# An antibody Fv against a cyanobacterial thioredoxin

The binder covers a surface of cyanobacterial thioredoxin made of an N-terminal helix, its flanking loops, part of another helix and a nearby turn. Acidic and polar side chains surround a small hydrophobic patch there.

Target: MSQVIHVDESNFPSVVVESDIPVVLDFYAPWCGPCRRLAPELDKLAVEFAGSVKIVKVNVDENSKLADAYQVRGLPTILFMKDGEVVDQHAGLLSLAQLRSYVLRLQ

Starting Fv: VH: QVQLVQSGSEVKKPGASVTVSCKASGYTSSYVRIHWVRQAPGQGLEWIGWIILIIGFTNYGQKFEDRVSMTRETSISTAYMELRSLRSDDTAVYYCLTTKTKSGRRLYYWGQGTLVTVSS VL: DIQMTQSPSTLSASVGDRVTITCRASQTVYNYLAWYQQKPGKAPNILIYKASNLYNGVPARFSGGGSGTEFTLTISGLQPDDFATYYCQQLYGASTTFGQGTKVEIK

Folding the sequences together gives this model.
């Protein structure tokens, strides 16, 4: 069972904004090479931090209003969120070690 | 403790517009989702739309898409709902509702309601 | 839109009775479901959030159950203060729709 959650503009508020636990939010597109390289690292992160953080993906091709609201300019863009608030972000690819470091700062 | 305090009742003619405000007192987070819900006399609760205050992201019920605008003023923790081209069947009590989690706590507060009467 | 259907529309009961109200969603809302109580002339009040969690200050005779598409609100040992109208609301989808309500009346 996949532990990475795919959201769209319809369920974004309930799954992400109103999440009881911190969220790692990945804005991606299928045509984005670095995004495809990031995907397996997010899968590993989701398993490692199951129950303590949500790993969430948004396809920008299908969710442009949401991407615009967060001023996403390049892909991938990764938001680290707590209590509906963006507390850290990164544009571009991250290694699993870097992802882990960000997640631990979310606590 | 959070309170949602709404603007006062309104009497309007068909074709006019109304704006209802909803101020969050005692709760200063700009990351609140505010739902707008109405209840016609003797009827159930009808969802109109919501706004996420910090980013201004909105979603409206299909029935209301062409007539409603939801905005906010984050500096005073206030959400606004404008309903245009009013009809007599828009007569209802209008509520704001928040469903935001804060530090693991669920916050489900309703405003006191705003009666909007549309009559010739 | 996700349709929410409550049953029954009206329920007659006596003080002390155990009553159950059912709410069905047209598609899964997972556990993103709330139950509210409303008395005439007043705003609704939260009873249950995330399908089964009793809100602080709500009497223990209220309980929520279910997930996915089928949900219940149960009142064990109905009190005079419980004669009211009850609504479910799904909070998963884009439109956070309500059931049509269940009026609990004195028999």
């Amino acid at each position: 069972m996949s532990q990475v959650i795919h959201v769209d503009e319809s369920n974004f508020p309930s799954v992400v904004v109103e999440s009881d636990i911190p969220v790692v939010l990945d804005f991606y597109a299928p045509w984005c090479g670095p995004c495809r390289r990031l995907a397996p690292e997010l899968d590993k992160l989701a398993v490692e931090f199951a129950g303590s953080v949500k790993i969430v993906k948004v396809n920008v091709d299908e969710n442009s209003k949401l991407a615009d609201a967060y001023q996403v300019r390049g892909l991938p863009t990764i938001l680290f969120m707590k209590d509906g608030e963006v507390v850290d972000q990164h544009a571009g690819l991250l290694s699993l070690a870097q992802l882990r470091s960000y997640v631990l700062r979310l606590q | 403790q959070v309170q949602l305090v709404q603007s006062g009742s309104e009497v309007k003619k068909p074709g006019a517009s109304v704006t209802v405000s909803c101020k969050a007192s005692g709760y200063t987070s700009s990351y609140v989702r505010i739902h707008w819900v109405r209840q016609a006399p003797g009827q159930g609760l009808e969802w109109i739309g919501w706004i996420i205050l910090i980013i201004g992201f909105t979603n409206y019920g299909q029935k209301f898409e062409d007539r409603v605008s939801m905005t906010r003023e984050t500096s005073i923790s206030t959400a606004y709902m404008e309903l245009r081209s009013l009809r007599s069947d828009d007569t209802a009590v209008y509520y704001c509702l928040t469903t935001k989690t804060k530090s693991g706590r669920r916050l489900y507060y309703w405003g006191q309601g705003t009666l909007v009467t549309v009559s010739s | 839109d996700i349709q929410m259907t409550q049953s029954p529309s009206t329920l007659s009961a006596s003080v002390g009775d155990r009553v159950t109200i059912t709410c069905r969603a047209s598609q899964t809302v997972y556990n993103y479901l709330a139950w509210y109580q409303q008395k005439p002339g007043k705003a609704p009040n939260i009873l249950i959030y995330k399908a089964s969690n009793l809100y602080n200050g709500v009497p223990a005779r209220f309980s929520g159950g279910g997930s996915g598409t089928e949900f219940t609100l149960t009142i064990s040992g109905l009190q005079p203060d419980d004669f009211a109208t009850y609504y479910c609301q799904q909070l998963y989808g884009a439109s956070t729709t309500f059931g049509q309500g269940t009026k609990v009346e004195i028999k």

Heavy and light chain residues carry H: and L: and are numbered sequentially along each chain; unprefixed residues belong to the target. Every structure and outcome here comes from computational prediction of the interface, not from measurement. Each candidate is built on and compared with the parent, the best design so far.

## Candidate 1

H:Y31S/H:T101I is predicted to be harmless, and the parent stays. H:Ser31 keeps the tyrosine's contacts with Gly84 and Glu85 and adds a hydrogen bond to the Asp83 backbone. H:Ile101, lacking a hydroxyl, gives up threonine's bond to the Glu18 backbone, and H:Ser103 releases Asp83. Gains and losses may cancel.

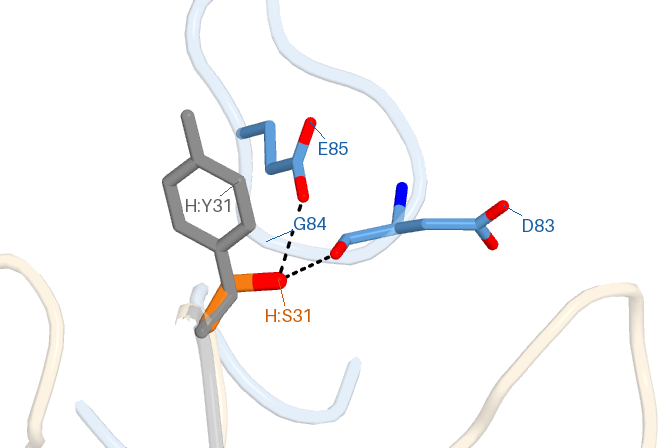
H:Y31S beside Asp83, Gly84 and Glu85, with the old side chain gray, the new one orange and target residues blue. Dashes in these pictures mark polar contacts in a single prediction; the discussion ignores those that don't recur across predictions.

## Candidate 2

With H:S103R/L:G93V, the modelled interaction gets much weaker, and no reliable pose emerges. In the parent, the H:Ser103 backbone bonds to Asp83, while L:Gly93 grazes Ser10. Added bulk could disturb either loop.

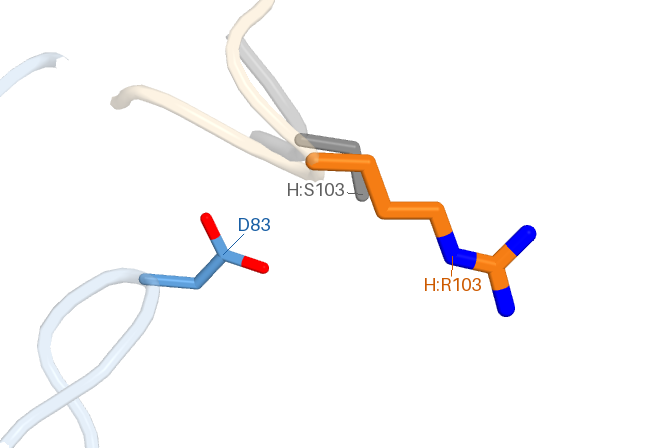
H:S103R near Asp83.

## Candidate 3

H:F57Y/L:Y92R is predicted to be very harmful, leaving the binder's placement uncertain. H:Phe57 rests against Glu9, Lys65 and Leu66, while L:Tyr92 lies against Asn11 and hydrogen-bonds to it. A flexible arginine may replace that ring poorly, though the added hydroxyl at H:57 could also matter.

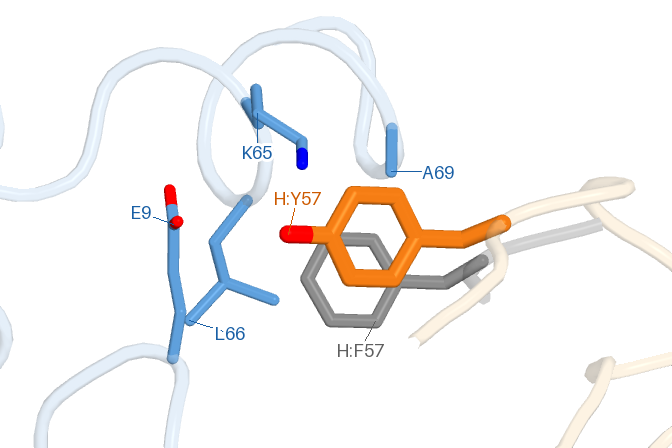
H:F57Y laid onto the parent's pose, with Glu9, Lys65 and Leu66.

## Candidate 4

H:Y31F/H:R33Y/H:F57W makes the modelled interaction far weaker, with no dependable pose. Tyrosine cannot reproduce H:Arg33's salt bridge to Glu18, a plausible cause. The larger ring at H:57 and the missing hydroxyl at H:31 may contribute.

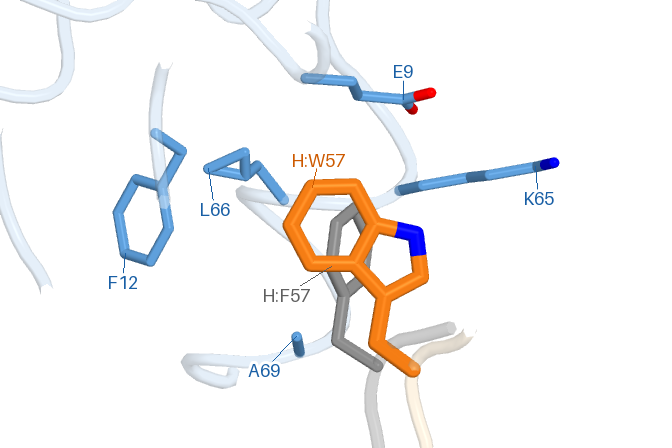
H:F57W among Glu9, Phe12, Lys65, Leu66 and Ala69.

## Candidate 5

For H:Y31L/H:R33P/H:H35V, the prediction is severe harm and an unresolved pose. Proline removes the charge that pairs with Glu18 and constrains the CDR-H1 backbone. The other swaps replace rings that meet Gly84 and Glu85 (H:Tyr31) or skim Glu18 (H:His35), so the blame cannot be divided.

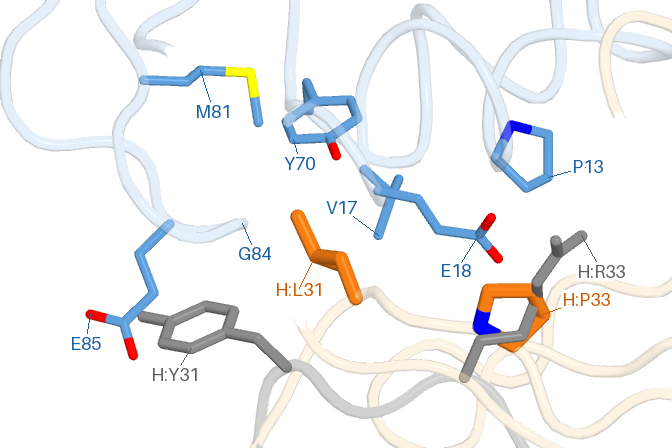
H:Y31L/H:R33P near Pro13, Glu18, Gly84 and Glu85.

## Candidate 6

H:F57H/L:G93L weakens the modelled interaction sharply, and the binder has no trustworthy placement. Histidine is smaller and more polar than the phenylalanine against Lys65 and Leu66, while leucine could crowd CDR-L3 near Ser10.

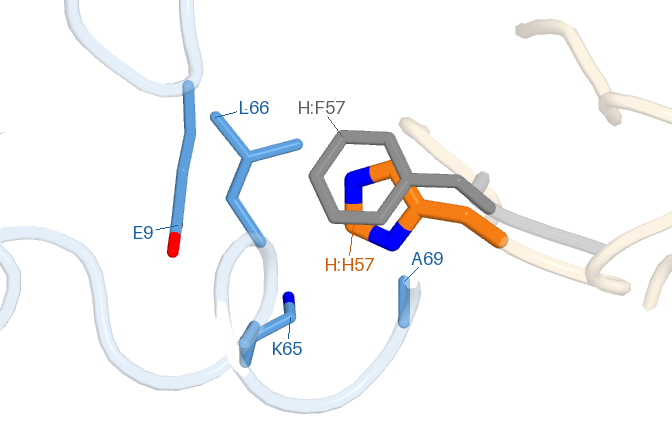
H:F57H laid onto the parent's pose, with Glu9, Lys65 and Leu66.

## Candidate 7

H:Y31F/H:S103N/L:Y92L is predicted to be harmful. L:Leu92 retains the backbone bond to Ser14 but loses tyrosine's packing and hydrogen bond with Asn11. Neither H:Phe31 nor H:Asn103 holds the target steadily, and H:Lys100 and H:Thr101 lose their bonds to its backbone, suggesting a loosening across both chains.

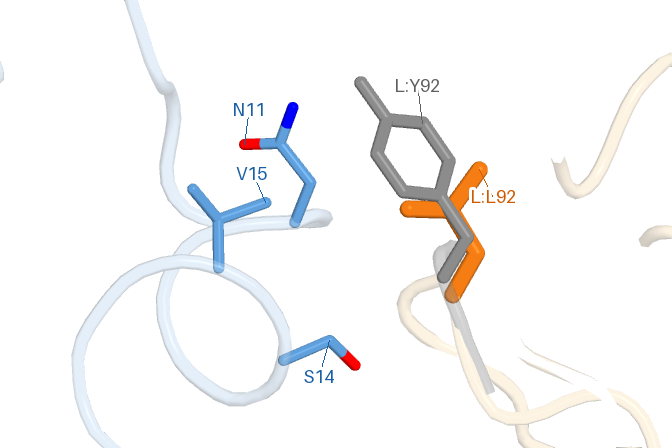
L:Y92L beside Asn11, Ser14 and Val15.

## Candidate 8

H:T101I/H:S103N/L:G93D is predicted to be helpful and becomes the parent. H:Ile101 trades threonine's hydrogen bond for packing against Glu18 and Asp83, and H:Arg33 now also leans on Glu18. H:Asn103 preserves the backbone bond to Asp83, although H:Lys100 loses its own bond there. L:Asp93 only brushes Ser10. Closer packing around Glu18 may explain the gain, but no swap is isolated.

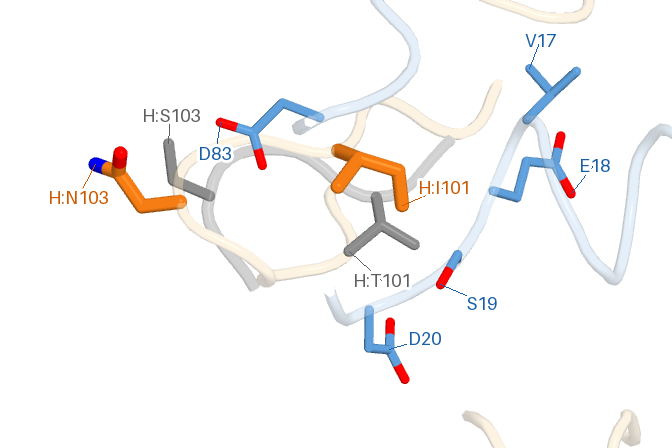
H:T101I/H:S103N with Glu18, Asp20 and Asp83.

## Candidate 9

Under H:N103R/L:Y92P/L:A94N, the modelled interaction becomes far weaker and the pose unreliable. Proline removes the ring against Asn11 and may bend CDR-L3, where L:Ala94 bonds backbone to backbone with Ser10. The H:103 link to Asp83 is also at risk.

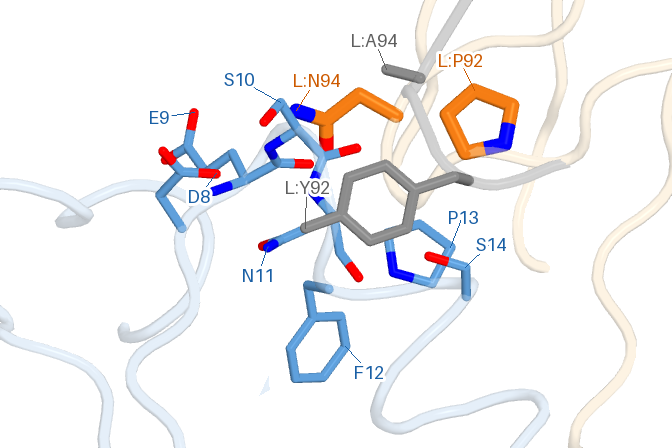
L:Y92P/L:A94N laid onto the parent's pose, with Ser10, Asn11 and Ser14.

## Candidate 10

H:K102R/H:N103R is predicted to be harmful. Arginines might seem suited to Asp83, yet neither forms a salt bridge. H:Arg102 loses lysine's glancing contact, and H:Arg103 loses the backbone bond. H:Ile101 shifts from Asp83 to Asp20 and H:Arg106 stops pairing with Glu18, so CDR-H3 appears to move.

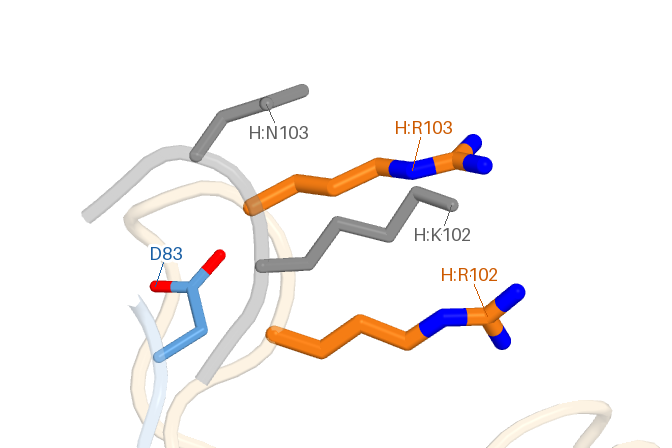
H:K102R/H:N103R near Asp83.

## Candidate 11

H:Y31K/H:F57V/H:R106F leaves the modelled interaction much weaker, without a credible pose. Phenylalanine cannot supply H:Arg106's salt bridges to Glu18 and Asp20, and valine probably falls short of Glu9 and Lys65. Any attraction between H:Lys31 and Glu85 fails to compensate.

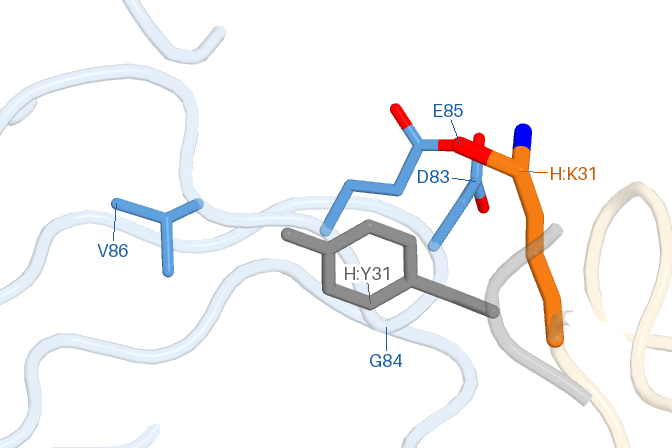
H:Y31K near Asp83, Gly84 and Glu85.

## Candidate 12

H:V32G/H:Y108A is predicted to be harmful. Neither original residue steadily contacts the target, so the effect is probably indirect, through loop support. H:Gly32 comes near Val17 and Glu18, and the H:Arg33 backbone gains a bond to Glu18. However, H:Thr99 releases Glu18, while H:Ile101 and H:Asn103 release Asp83.

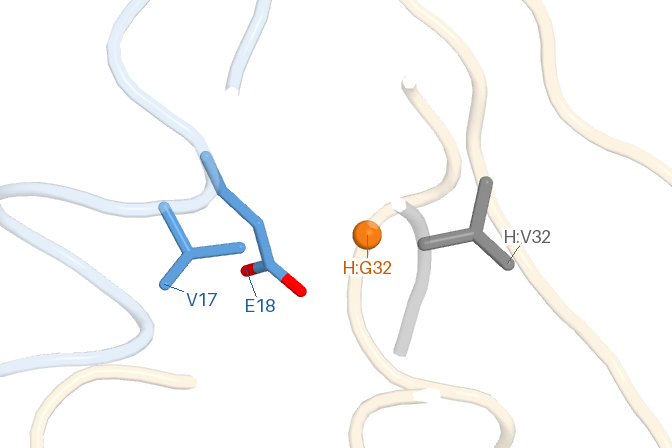
H:V32G beside Val17 and Glu18.

## Candidate 13

The modelled interaction gets weaker with H:K102R/L:D93V. L:Val93 grazes Ser10 as aspartate did, and H:Arg102 again fails to hold Asp83. H:Tyr31 gains a bond to Glu85, but H:Ile101 leaves Asp83 and H:Arg106 loses its Glu18 salt bridge. Those losses echo candidate 10, casting suspicion on the shared H:K102R.

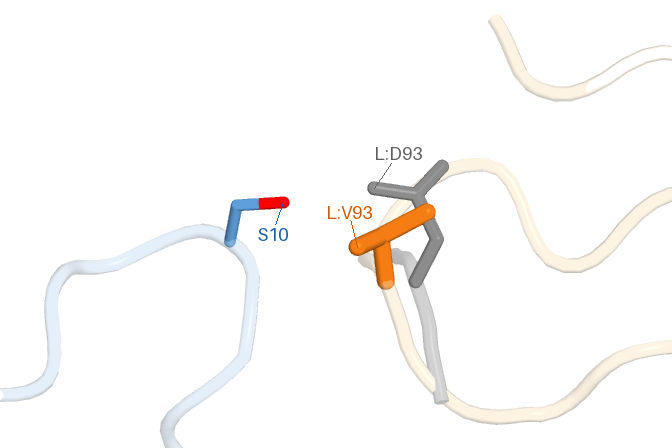
L:D93V beside Ser10.

## Candidate 14

H:Y31S/H:V32G strengthens the modelled interaction and is carried forward. H:Ser31 keeps the Glu85 contact but not Gly84, H:Gly32 just reaches Val17, and H:Arg106 loses its salt bridge to Glu18. These contacts do not explain the gain; a smaller, more flexible CDR-H1 may settle more easily. Candidate 12's harm may therefore have come from H:Y108A, or from pairing glycine with H:Tyr31.

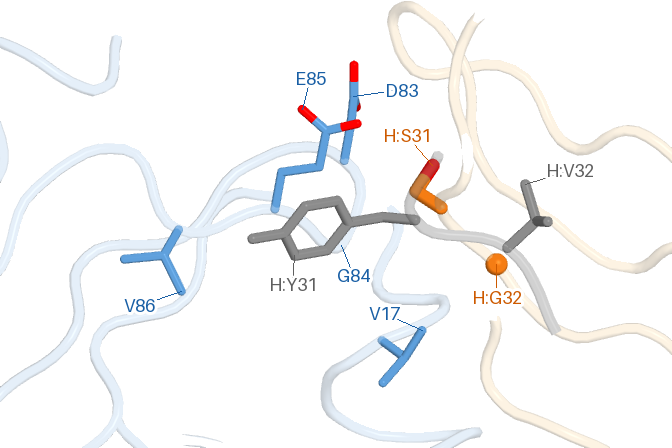
H:Y31S/H:V32G near Val17, Gly84 and Glu85.

## Candidate 15

H:S30T/H:I54S is predicted to be helpful, making it the new parent. Position H:30 has no lasting target contact before or after. H:Ser54 drops isoleucine's packing against Glu85 and only skims Gly84, while H:Ile52 reaches Phe12 and L:Ala94 bonds further with Ser10. Removing hydrophobic bulk beside a carboxylate may let CDR-H2 seat better, though the swaps are not separated.

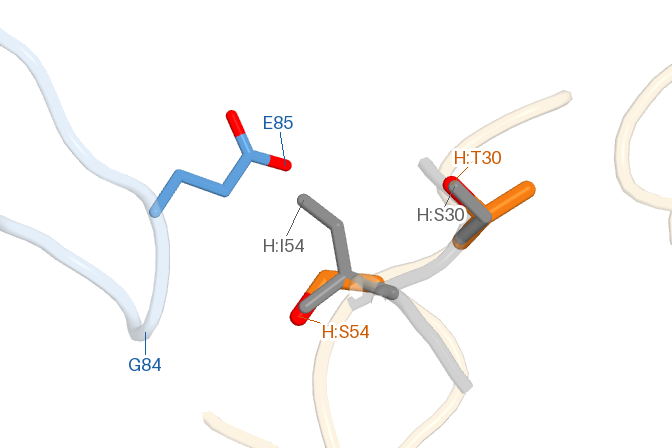
H:S30T/H:I54S near Gly84 and Glu85.

## Candidate 16

H:K100R/L:D93V/L:S95P leaves the modelled interaction essentially unchanged and is not kept. L:Val93 now nestles against Ser10 and Asn11, and H:Lys102 meets Asp83, but L:Ala94 loses its added bond to Ser10. H:Arg100 hardly reaches Glu18, and L:Pro95 makes no stable contact. Valine is evidently tolerable at L:93 in this setting.

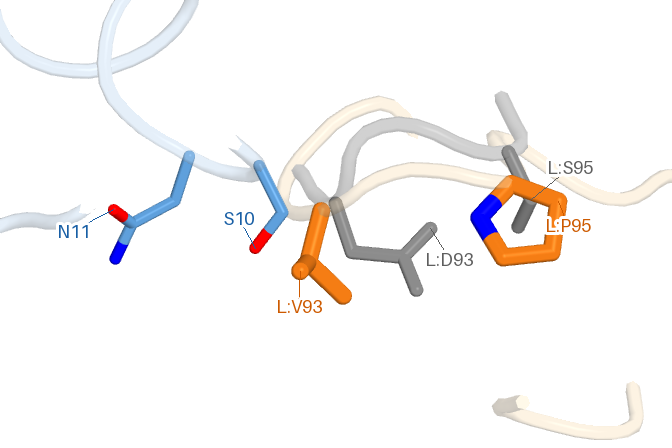
L:D93V/L:S95P beside Ser10 and Asn11.

## Candidate 17

H:I55M/L:Y92K is predicted to be very harmful. H:Met55 keeps isoleucine's contacts with Ala69 and Tyr70 and extends to Phe12, which H:Ile52 loses. L:Lys92 gives up the hydrogen bonds to Asn11 and Ser14 and scarcely meets either. Losing the tyrosine is the likelier cause, as every candidate replacing it fares worse.

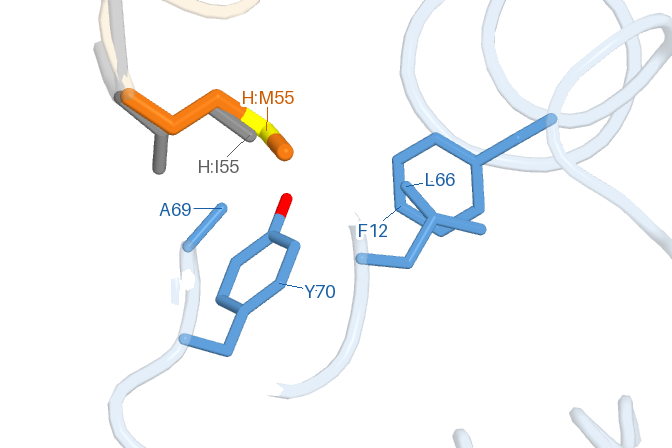
H:I55M among Phe12, Leu66, Ala69 and Tyr70.

## What the predictions favor

Candidate 15 is the best overall, with a confidently modelled interface and a predicted interaction far stronger than the start's. It carries H:S30T/H:Y31S/H:V32G/H:I54S/H:T101I/H:S103N/L:G93D.

Final Fv: VH: QVQLVQSGSEVKKPGASVTVSCKASGYTSTSGRIHWVRQAPGQGLEWIGWIILSIGFTNYGQKFEDRVSMTRETSISTAYMELRSLRSDDTAVYYCLTTKIKNGRRLYYWGQGTLVTVSS VL: DIQMTQSPSTLSASVGDRVTITCRASQTVYNYLAWYQQKPGKAPNILIYKASNLYNGVPARFSGGGSGTEFTLTISGLQPDDFATYYCQQLYDASTTFGQGTKVEIK

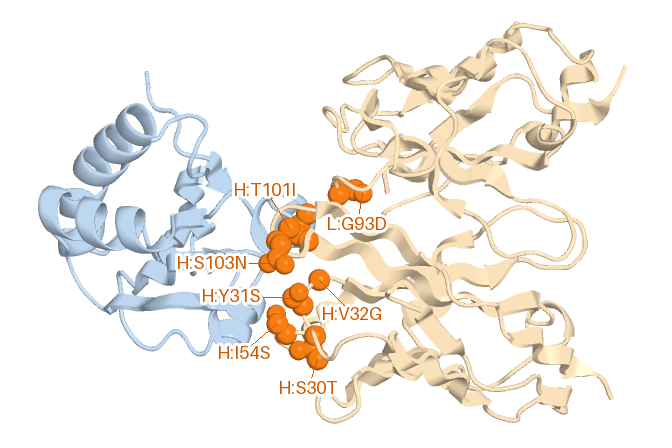
The final complex, with the target pale blue, the binder pale orange and side chains changed from the start as orange spheres.

The predictions favor hydrophobic cover for Phe12, Pro13 and Val17 from H:Trp50 and H:Ile52, and for Ala69 and Tyr70 from H:Ile55. They also favor phenylalanine at H:57 against Glu9 and Lys65, and tyrosine at L:92 on Asn11, with CDR-L3 backbone bonds to Ser10 and Ser14.

The acidic residues suit precisely placed partners. Glu18 takes a salt bridge from H:Arg33, a hydrogen bond from H:Thr99 and packing from H:Ile101. Asp20 pairs with H:Arg106 and L:Lys50, and Asp83 bonds to the H:Asn103 backbone. Near Gly84 and Glu85, the favored design has small residues at H:31, H:32 and H:54.

Avoid arginine at H:102 or H:103, despite the acidic surroundings, and avoid replacing H:Arg33, H:Phe57 or L:Tyr92. Every candidate doing so is predicted to be weaker, though each combines several swaps, so these cautions rest on recurring patterns.